# Mutational analysis of an antibody Fv against a HicA family toxin

The target was a HicA family toxin from a Bacteroidaceae type II toxin-antitoxin system, possibly a single domain of the protein. Its site comprised strands and adjoining loops, and the binder was an antibody Fv. All structures and binding outcomes described here were computed, and none was measured experimentally.

Target sequence: MILIFVSLRRGSSVLHNFFVKLLKRKEAGVKYNELERLLKKAGCKLVDDGGRHPTWFSPKTGKHFQTSHHKSEEVKPGTLKSIKRDAGID

Starting Fv: VH: QVQLVQSGPEVKKPGASVKVSCKASGYISTNPYISWVRQAPGQGLEWLGWINLNSGSTNYAQKFQGRVTMTTDTSTSTASMELRSLRSDDTAVYYCARGYKFPFGGSDKPSFTFMSPWGQGTLVTVSS VL: DIQMTQSPVSLSASVGDRVTITCRASQSIRKSLNWYQQKPGRAPKLLIYYAHVLQTGGPSRFSGRGSETEFSLTISSLQPEDFATYYCQQGRSDPATFGQGTKLEIK

Predicted complex (target, then binder):
Amino acid sequence: MILIFVSLRRGSSVLHNFFVKLLKRKEAGVKYNELERLLKKAGCKLVDDGGRHPTWFSPKTGKHFQTSHHKSEEVKPGTLKSIKRDAGID
Amino acid sequence: QVQLVQSGPEVKKPGASVKVSCKASGYISTNPYISWVRQAPGQGLEWLGWINLNSGSTNYAQKFQGRVTMTTDTSTSTASMELRSLRSDDTAVYYCARGYKFPFGGSDKPSFTFMSPWGQGTLVTVSS
Amino acid sequence: DIQMTQSPVSLSASVGDRVTITCRASQSIRKSLNWYQQKPGRAPKLLIYYAHVLQTGGPSRFSGRGSETEFSLTISSLQPEDFATYYCQQGRSDPATFGQGTKLEIK
Repeated sequence: MILIFVSLRRGSSVLHNFFVKLLKRKEAGVKYNELERLLKKAGCKLVDDGGRHPTWFSPKTGKHFQTSHHKSEEVKPGTLKSIKRDAGID
Repeated sequence: QVQLVQSGPEVKKPGASVKVSCKASGYISTNPYISWVRQAPGQGLEWLGWINLNSGSTNYAQKFQGRVTMTTDTSTSTASMELRSLRSDDTAVYYCARGYKFPFGGSDKPSFTFMSPWGQGTLVTVSS
Repeated sequence: DIQMTQSPVSLSASVGDRVTITCRASQSIRKSLNWYQQKPGRAPKLLIYYAHVLQTGGPSRFSGRGSETEFSLTISSLQPEDFATYYCQQGRSDPATFGQGTKLEIK
């Protein structure tokens, strides 16, 4: 329902940035494909996609961390919090 | 971002020692490694070792074991490299660089993956 | 120790050319291969890490490929500022080792 009250300007980066802000605030219900969008926006780089788990690097924090090849699965809340911290997303 | 500023050039005689310092500005709380790399005139790059800024742990290239000492001063965010018993073939530009380490393939042992940023370099000239 | 062999040692090219530099490791380093650019009188600058990841702010005309023992750096359309020496470096194990460098000169 919150999205209904966002500005109706079409093709605007304001709407895209509002979506990114909403994803940043979520503590649960974030899927791995949505998390990857946040990681890319935050400047994180996918460094190894061929291993058991995709490996990312955050230039901001200097840390590597892992996500999942299962893009549509929900990220467990504790895992989401840990990845946001390692990526430099608070 | 992190910036690395090195001490000025040095001229030494054979048999002397030299100490090059490397001050980090900016925050290095994670991956707190400084590597030292040298480049003789017209030559390629040669790694000397690394130091962990937080723990003081080091790993030296075998070629420099016994001649090199790397230290850190956390109160000034400064790493130092001392090379002893200098020879004319130690004439080189000495660089410090921030190293990023990442365990690979399930290993817990740190491995050195890449270096960024680099200091501006310190020319050390050894001549009689 | 892991030896890194670059080729060519030097290369002459014109602005706008496509240039490829290769790097071979004496044993598998998976994707732990980095590329540095160095201009005369300056420190090396990280260009590509993990074989293919362009450093933040790096020009998109640079790309890296390869895995295991065979790697390449490609410049799709050479610019005047790209004339420099390029080094590969393996980051798989200590000691870090570098290729001997490739000097890219203006034709």

Residues were numbered sequentially along each chain, without an antibody numbering scheme. Target Thr55, Phe57 and Gly62 to Gln66 lay in strands, while Lys45 to Gly50, Pro59 and Thr61 lay in loops. Each mutant was made from, and compared with, the best design up to that point, called the current lead.

1. With light-chain Lys31 to Thr and Val53 to Phe, the Fv was predicted to bind more tightly. In CDR-L1, Lys31 had made no steady contact, whereas Thr31 hydrogen-bonded to the backbone of target Val47. In CDR-L2, the larger Phe53 kept valine's contact with target Lys45 and also reached Leu46. Either mutation could have helped, and both were carried forward.

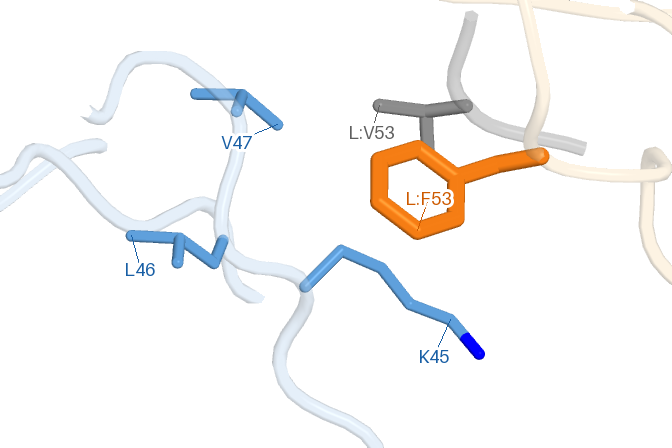
Light-chain Val53 to Phe beside target Lys45, Leu46 and Val47, with the old side chain gray, the new one orange and target residues blue. Dashes in these pictures mark polar contacts in a single prediction; only those that persist from model to model count as bonds in the text.

2. The heavy-chain Asn31 to Asp mutant showed improved predicted binding and became the current lead. In CDR-H1, Asn31 had hydrogen-bonded to the backbone of target Gly62, while Asp31 made no steady contact. The contacts therefore did not explain the gain.

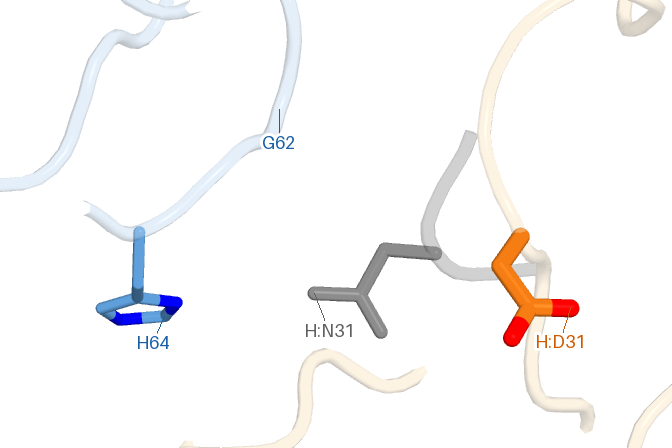
Heavy-chain Asn31 to Asp, with target Gly62 and His64.

3. Predicted binding after light-chain Tyr49 to Trp was far worse than that of the current lead. This framework tyrosine had rested against target Phe57. Tryptophan kept that contact and added Lys45 and Val47, but heavy-chain Phe104 moved from target Thr55 and His64 toward Asp48. The bulkier ring may have disturbed the fit of the neighboring CDR-H3 loop.

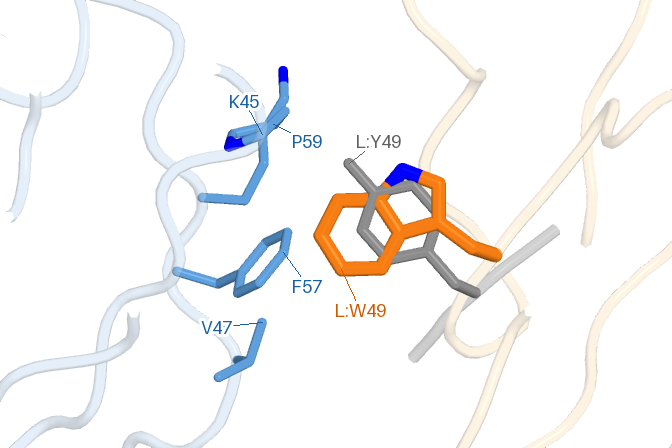
Light-chain Tyr49 to Trp, with target Lys45, Val47, Phe57 and Pro59.

4. Heavy-chain Phe114 to Leu with light-chain Tyr49 to Ile amounted to a large loss in predicted binding. Both original rings, the first in CDR-H3, had lain against target Phe57, and the mutant could not be placed reliably on the target. Aliphatic side chains may have been poor substitutes for this aromatic cluster.

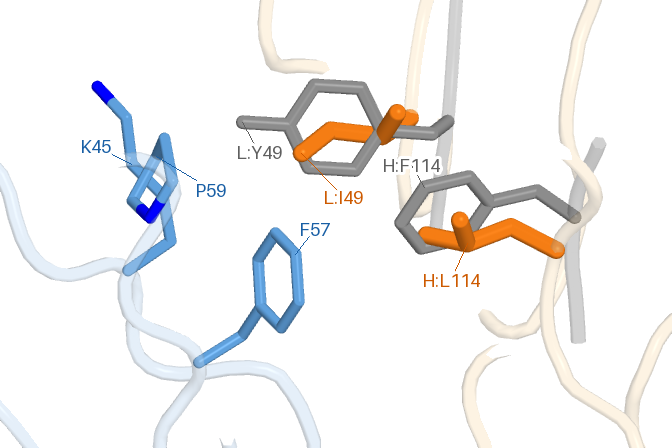
Light-chain Tyr49 to Ile and heavy-chain Phe114 to Leu, with target Lys45, Phe57 and Pro59.

5. According to the prediction, the mutant combining light-chain Tyr49 to Phe and Tyr50 to Asn bound far worse than the current lead. Phe49 still met target Phe57. In CDR-L2, Tyr50 had packed against target Val47 and hydrogen-bonded to His64; the shorter Asn50 stayed on Val47 and bonded to its backbone, but lost His64. That loss was a plausible cause, although the missing hydroxyl at position 49 may also have mattered.

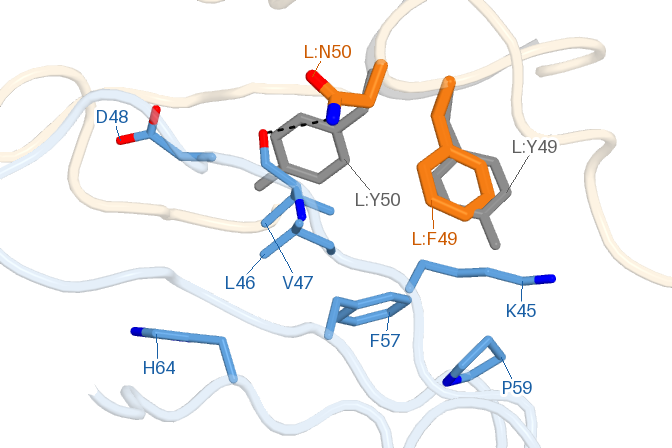
Light-chain Tyr50 to Asn and Tyr49 to Phe, with target residues including Val47, Phe57 and His64.

6. With heavy-chain Phe104 to Leu and Phe114 to Leu, the Fv was expected to bind much less tightly. Phe104 had spanned target Thr55, His64, Phe65 and Gln66, whereas Leu104 only grazed Asp48. Leu114 lost the contact with target Phe57. Together, the leucines apparently could not cover the strands as the flat rings had.

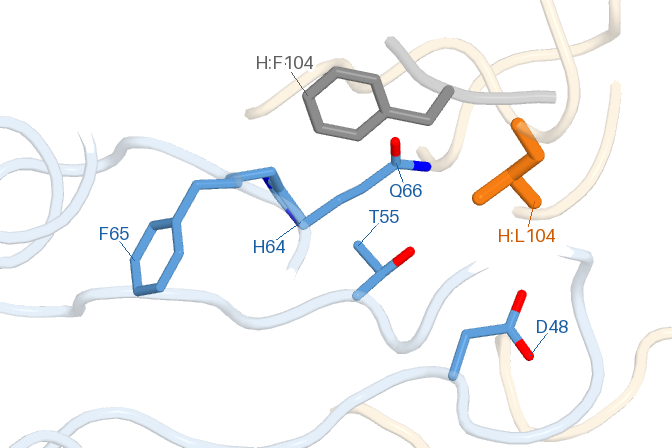
Heavy-chain Phe104 to Leu, with target Asp48, Thr55, His64, Phe65 and Gln66.

7. The heavy-chain Tyr100 to Met mutant showed reduced predicted binding. This CDR-H3 tyrosine had touched target Phe57 and Gly62, and methionine retained only Gly62. A flexible hydrophobic chain seemed unable to replace the ring against Phe57.

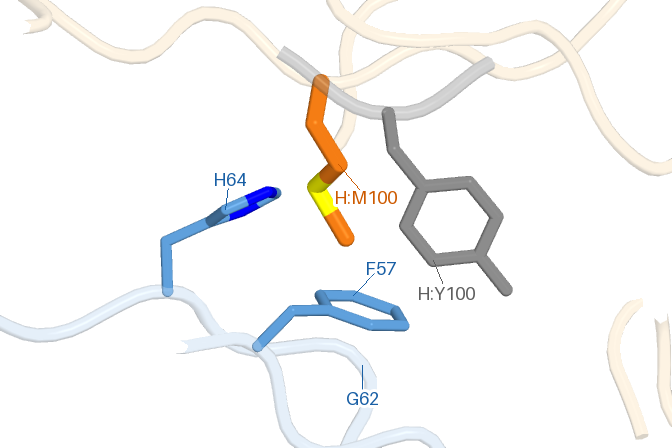
Heavy-chain Tyr100 to Met, with target Phe57, Gly62 and His64.

8. Modelled binding after heavy-chain Tyr100 to Val and Lys101 to Arg fell below that of the current lead. The short valine gave up target Phe57 and Gly62 and merely brushed His64. Arg101 lacked the hydrogen bond that the backbone of Lys101 had made to target His64. Either loss could have contributed.

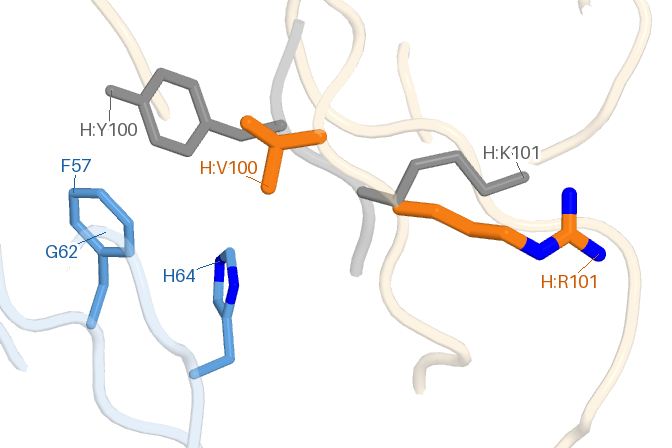
Heavy-chain Tyr100 to Val and Lys101 to Arg, with target Phe57, Gly62 and His64.

9. Heavy-chain Phe114 to Tyr with light-chain Tyr49 to Lys was a major setback for predicted binding. No dependable binding pose emerged. Both original residues had packed against target Phe57, a nonpolar surface that probably suited the added charge or hydroxyl poorly.

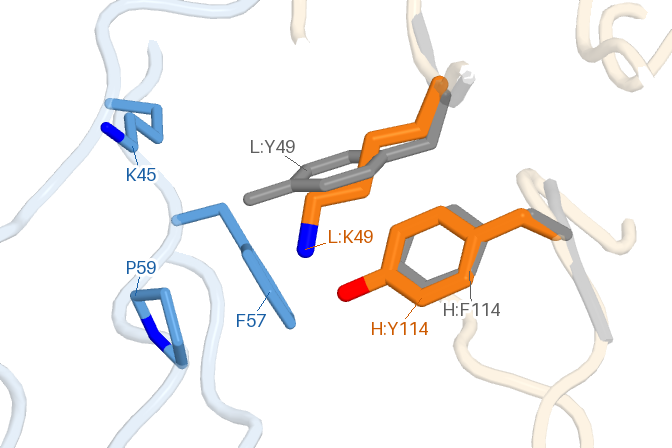
Light-chain Tyr49 to Lys and heavy-chain Phe114 to Tyr, laid onto the earlier design's pose, with target Lys45, Phe57 and Pro59.

10. The prediction placed the mutant carrying heavy-chain Phe102 to Ile and Phe114 to Trp far below the current lead. In CDR-H3, Phe102 had lain against target Asp48 and Thr55, and Phe114 against Phe57. The mutant's pose was uncertain, so crowding by tryptophan and poor reach by isoleucine remained only possible explanations.

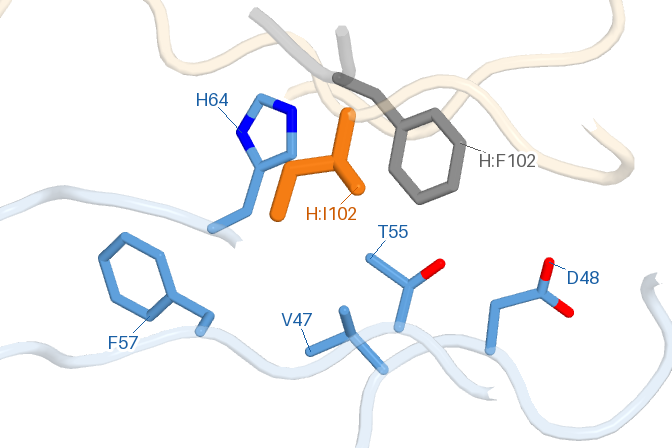
Heavy-chain Phe102 to Ile, with target Val47, Asp48, Thr55, Phe57 and His64.

11. With heavy-chain Phe104 to His, the Fv appeared in the model to bind less tightly. Of the patch formed by target Thr55, His64, Phe65 and Gln66, histidine retained only a marginal contact with Gln66. This single mutation suggested that a smaller, more polar ring was insufficient here.

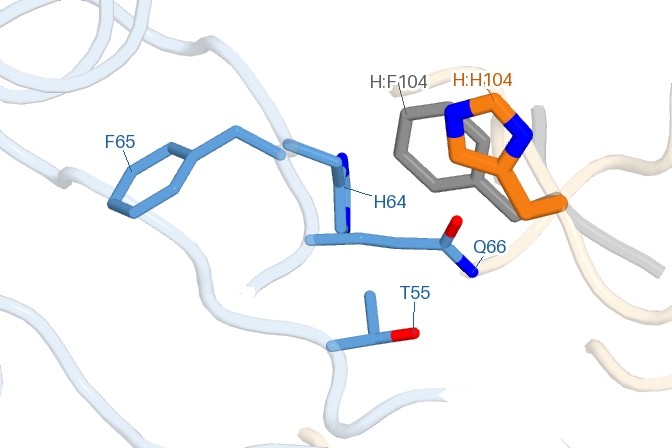
Heavy-chain Phe104 to His, with target Thr55, His64, Phe65 and Gln66.

12. The mutant pairing heavy-chain Phe104 to Leu with light-chain Tyr50 to Arg showed greatly reduced predicted binding. Its position on the target was unresolved. Both replaced rings had contacted target His64, so the pair may have removed support from that residue on two sides at once.

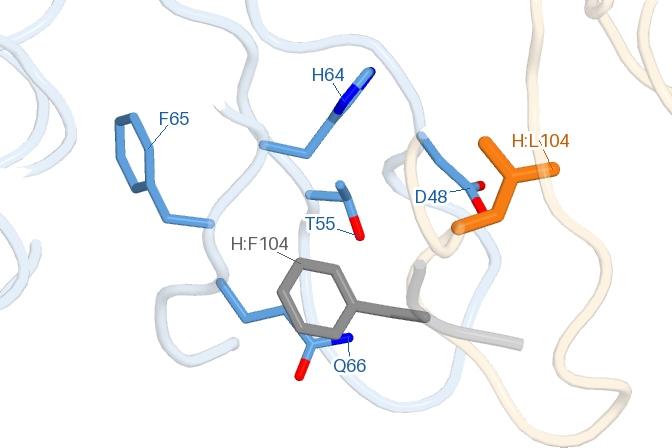
Heavy-chain Phe104 to Leu, laid onto the earlier design's pose, with target Asp48, Thr55, His64, Phe65 and Gln66.

13. Predicted binding after heavy-chain Phe102 to Arg was roughly on par with that of the current lead. Arginine kept the packing against target Asp48 and Thr55, adding a salt bridge to the former, a hydrogen bond to the latter and contact with His64. However, heavy-chain Phe104 lost target Thr55, His64 and Phe65. The gains and losses may have cancelled, and the mutation was not retained.

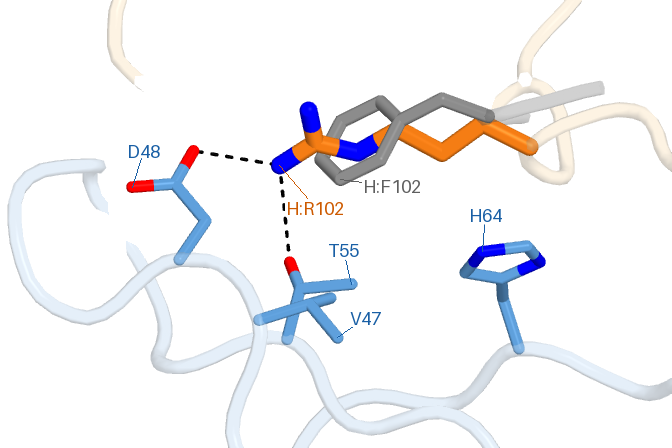
Heavy-chain Phe102 to Arg, with target Val47, Asp48, Thr55 and His64.

14. Light-chain Tyr49 to Phe with Tyr50 to Arg represented a steep decline in computed binding. The tyrosines had engaged target Phe57, Val47 and His64, and no trustworthy pose was obtained without them. Despite the nearby acidic loop, arginine offered no evident substitute for Tyr50, although its effect was not isolated.

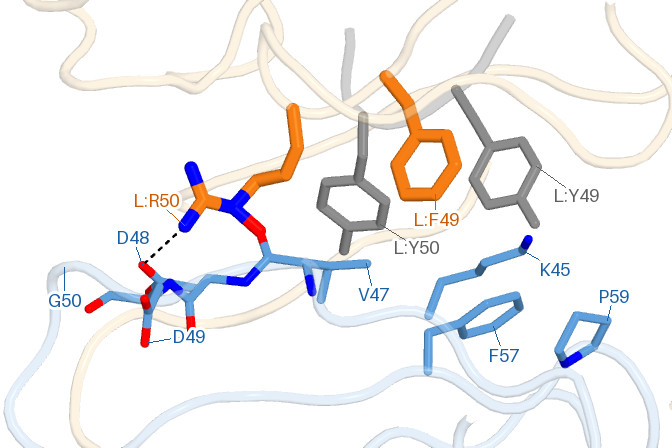
Light-chain Tyr50 to Arg and Tyr49 to Phe, with target residues including Val47, Asp48, Asp49 and Phe57.

15. According to the prediction, the light-chain Tyr50 to Leu mutant bound far worse than the current lead. Leucine preserved the packing against target Val47 but could not hydrogen-bond to His64, and heavy-chain Phe104 slipped off target Thr55 and His64. Consistent with mutant 5, this position appeared to need tyrosine's reach and hydroxyl as well as contact with Val47.

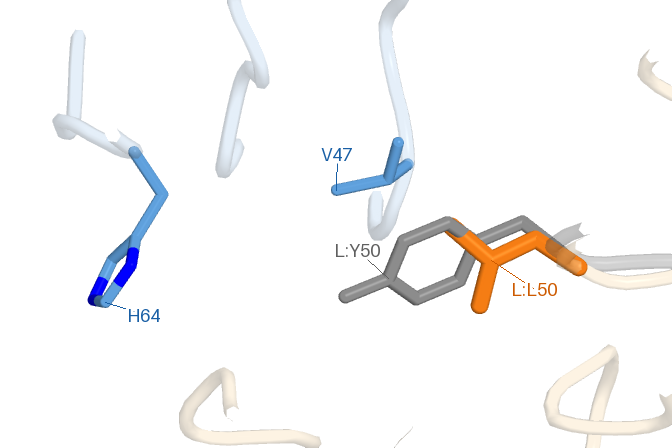
Light-chain Tyr50 to Leu, with target Val47 and His64.

16. With heavy-chain Lys101 to Pro and Gly105 to Arg, the Fv was predicted to bind more tightly. Pro101 preserved the backbone hydrogen bond to target His64, and Arg105 lightly touched Asp49, where glycine had made no steady contact. Proline may have stiffened CDR-H3 in a favorable shape, or arginine may have complemented the acidic loop. Both mutations entered the current lead.

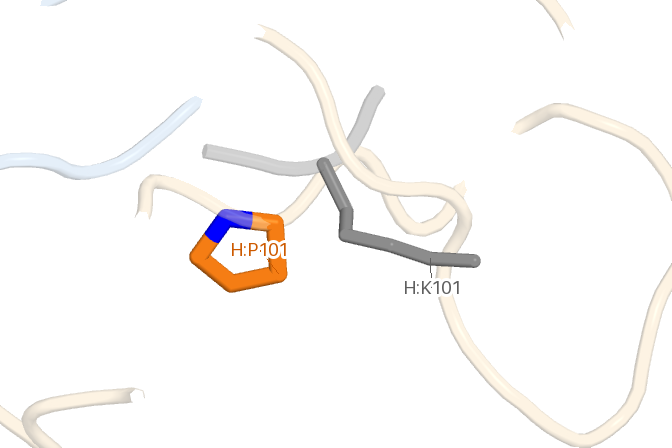
Heavy-chain Lys101 to Pro, with no target residue close enough to be drawn.

17. The mutant with heavy-chain Thr30 to Pro and Lys109 to Arg showed weaker predicted binding. In CDR-H1, Pro30 packed against target Lys63, which threonine had only skimmed. Position 109, in CDR-H3, made no steady contact before or after. These contacts did not account for the decline.

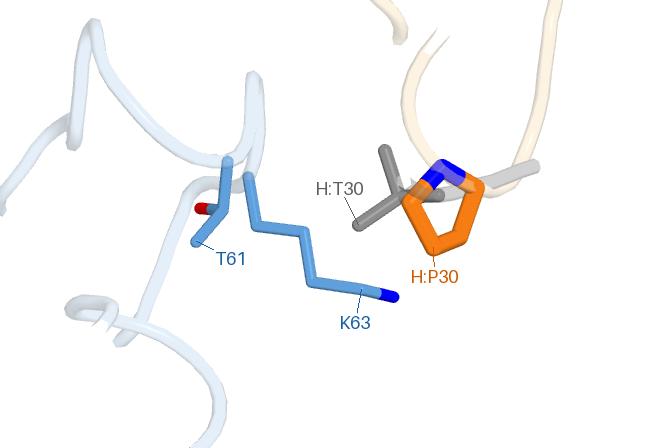
Heavy-chain Thr30 to Pro, with target Thr61 and Lys63.

Mutant 16 was the best design overall, with a confidently modelled interface and far better predicted binding than the starting Fv. It carried light-chain Thr31 and Phe53 and heavy-chain Asp31, Pro101 and Arg105.

Final Fv: VH: QVQLVQSGPEVKKPGASVKVSCKASGYISTDPYISWVRQAPGQGLEWLGWINLNSGSTNYAQKFQGRVTMTTDTSTSTASMELRSLRSDDTAVYYCARGYPFPFRGSDKPSFTFMSPWGQGTLVTVSS VL: DIQMTQSPVSLSASVGDRVTITCRASQSIRTSLNWYQQKPGRAPKLLIYYAHFLQTGGPSRFSGRGSETEFSLTISSLQPEDFATYYCQQGRSDPATFGQGTKLEIK

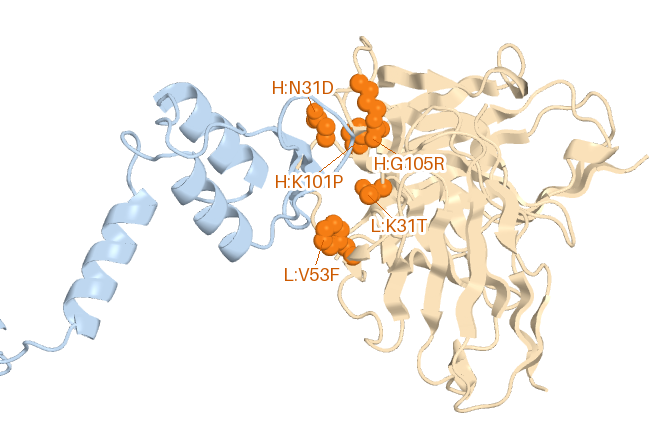
The final complex, with the target pale blue, the binder pale orange and side chains differing from the start as orange spheres.

The predictions favored an aromatic core over the target's strands. Target Phe57 was met by heavy-chain Tyr100 and Phe114 and light-chain Tyr49, although Phe114 was never mutated alone. Heavy-chain Phe104 covered target Thr55 and His64 to Gln66. Target His64 was hydrogen-bonded by light-chain Tyr50 and the backbone of heavy-chain residue 101, where proline was compatible. Heavy-chain position 102 accepted either phenylalanine or arginine.

Along the target loop, the favored design offered mostly polar partners. Light-chain Arg30 formed a salt bridge with target Asp48, while light-chain Thr31 and Arg92 bonded to the backbones of Asp48 and Asp49, respectively. Light-chain Phe53 rested against target Lys45. The predictions argued against aliphatic or smaller polar replacements for the core rings, and against enlarging light-chain Tyr49 to tryptophan. They favored leaving that core intact and refining the residues around it.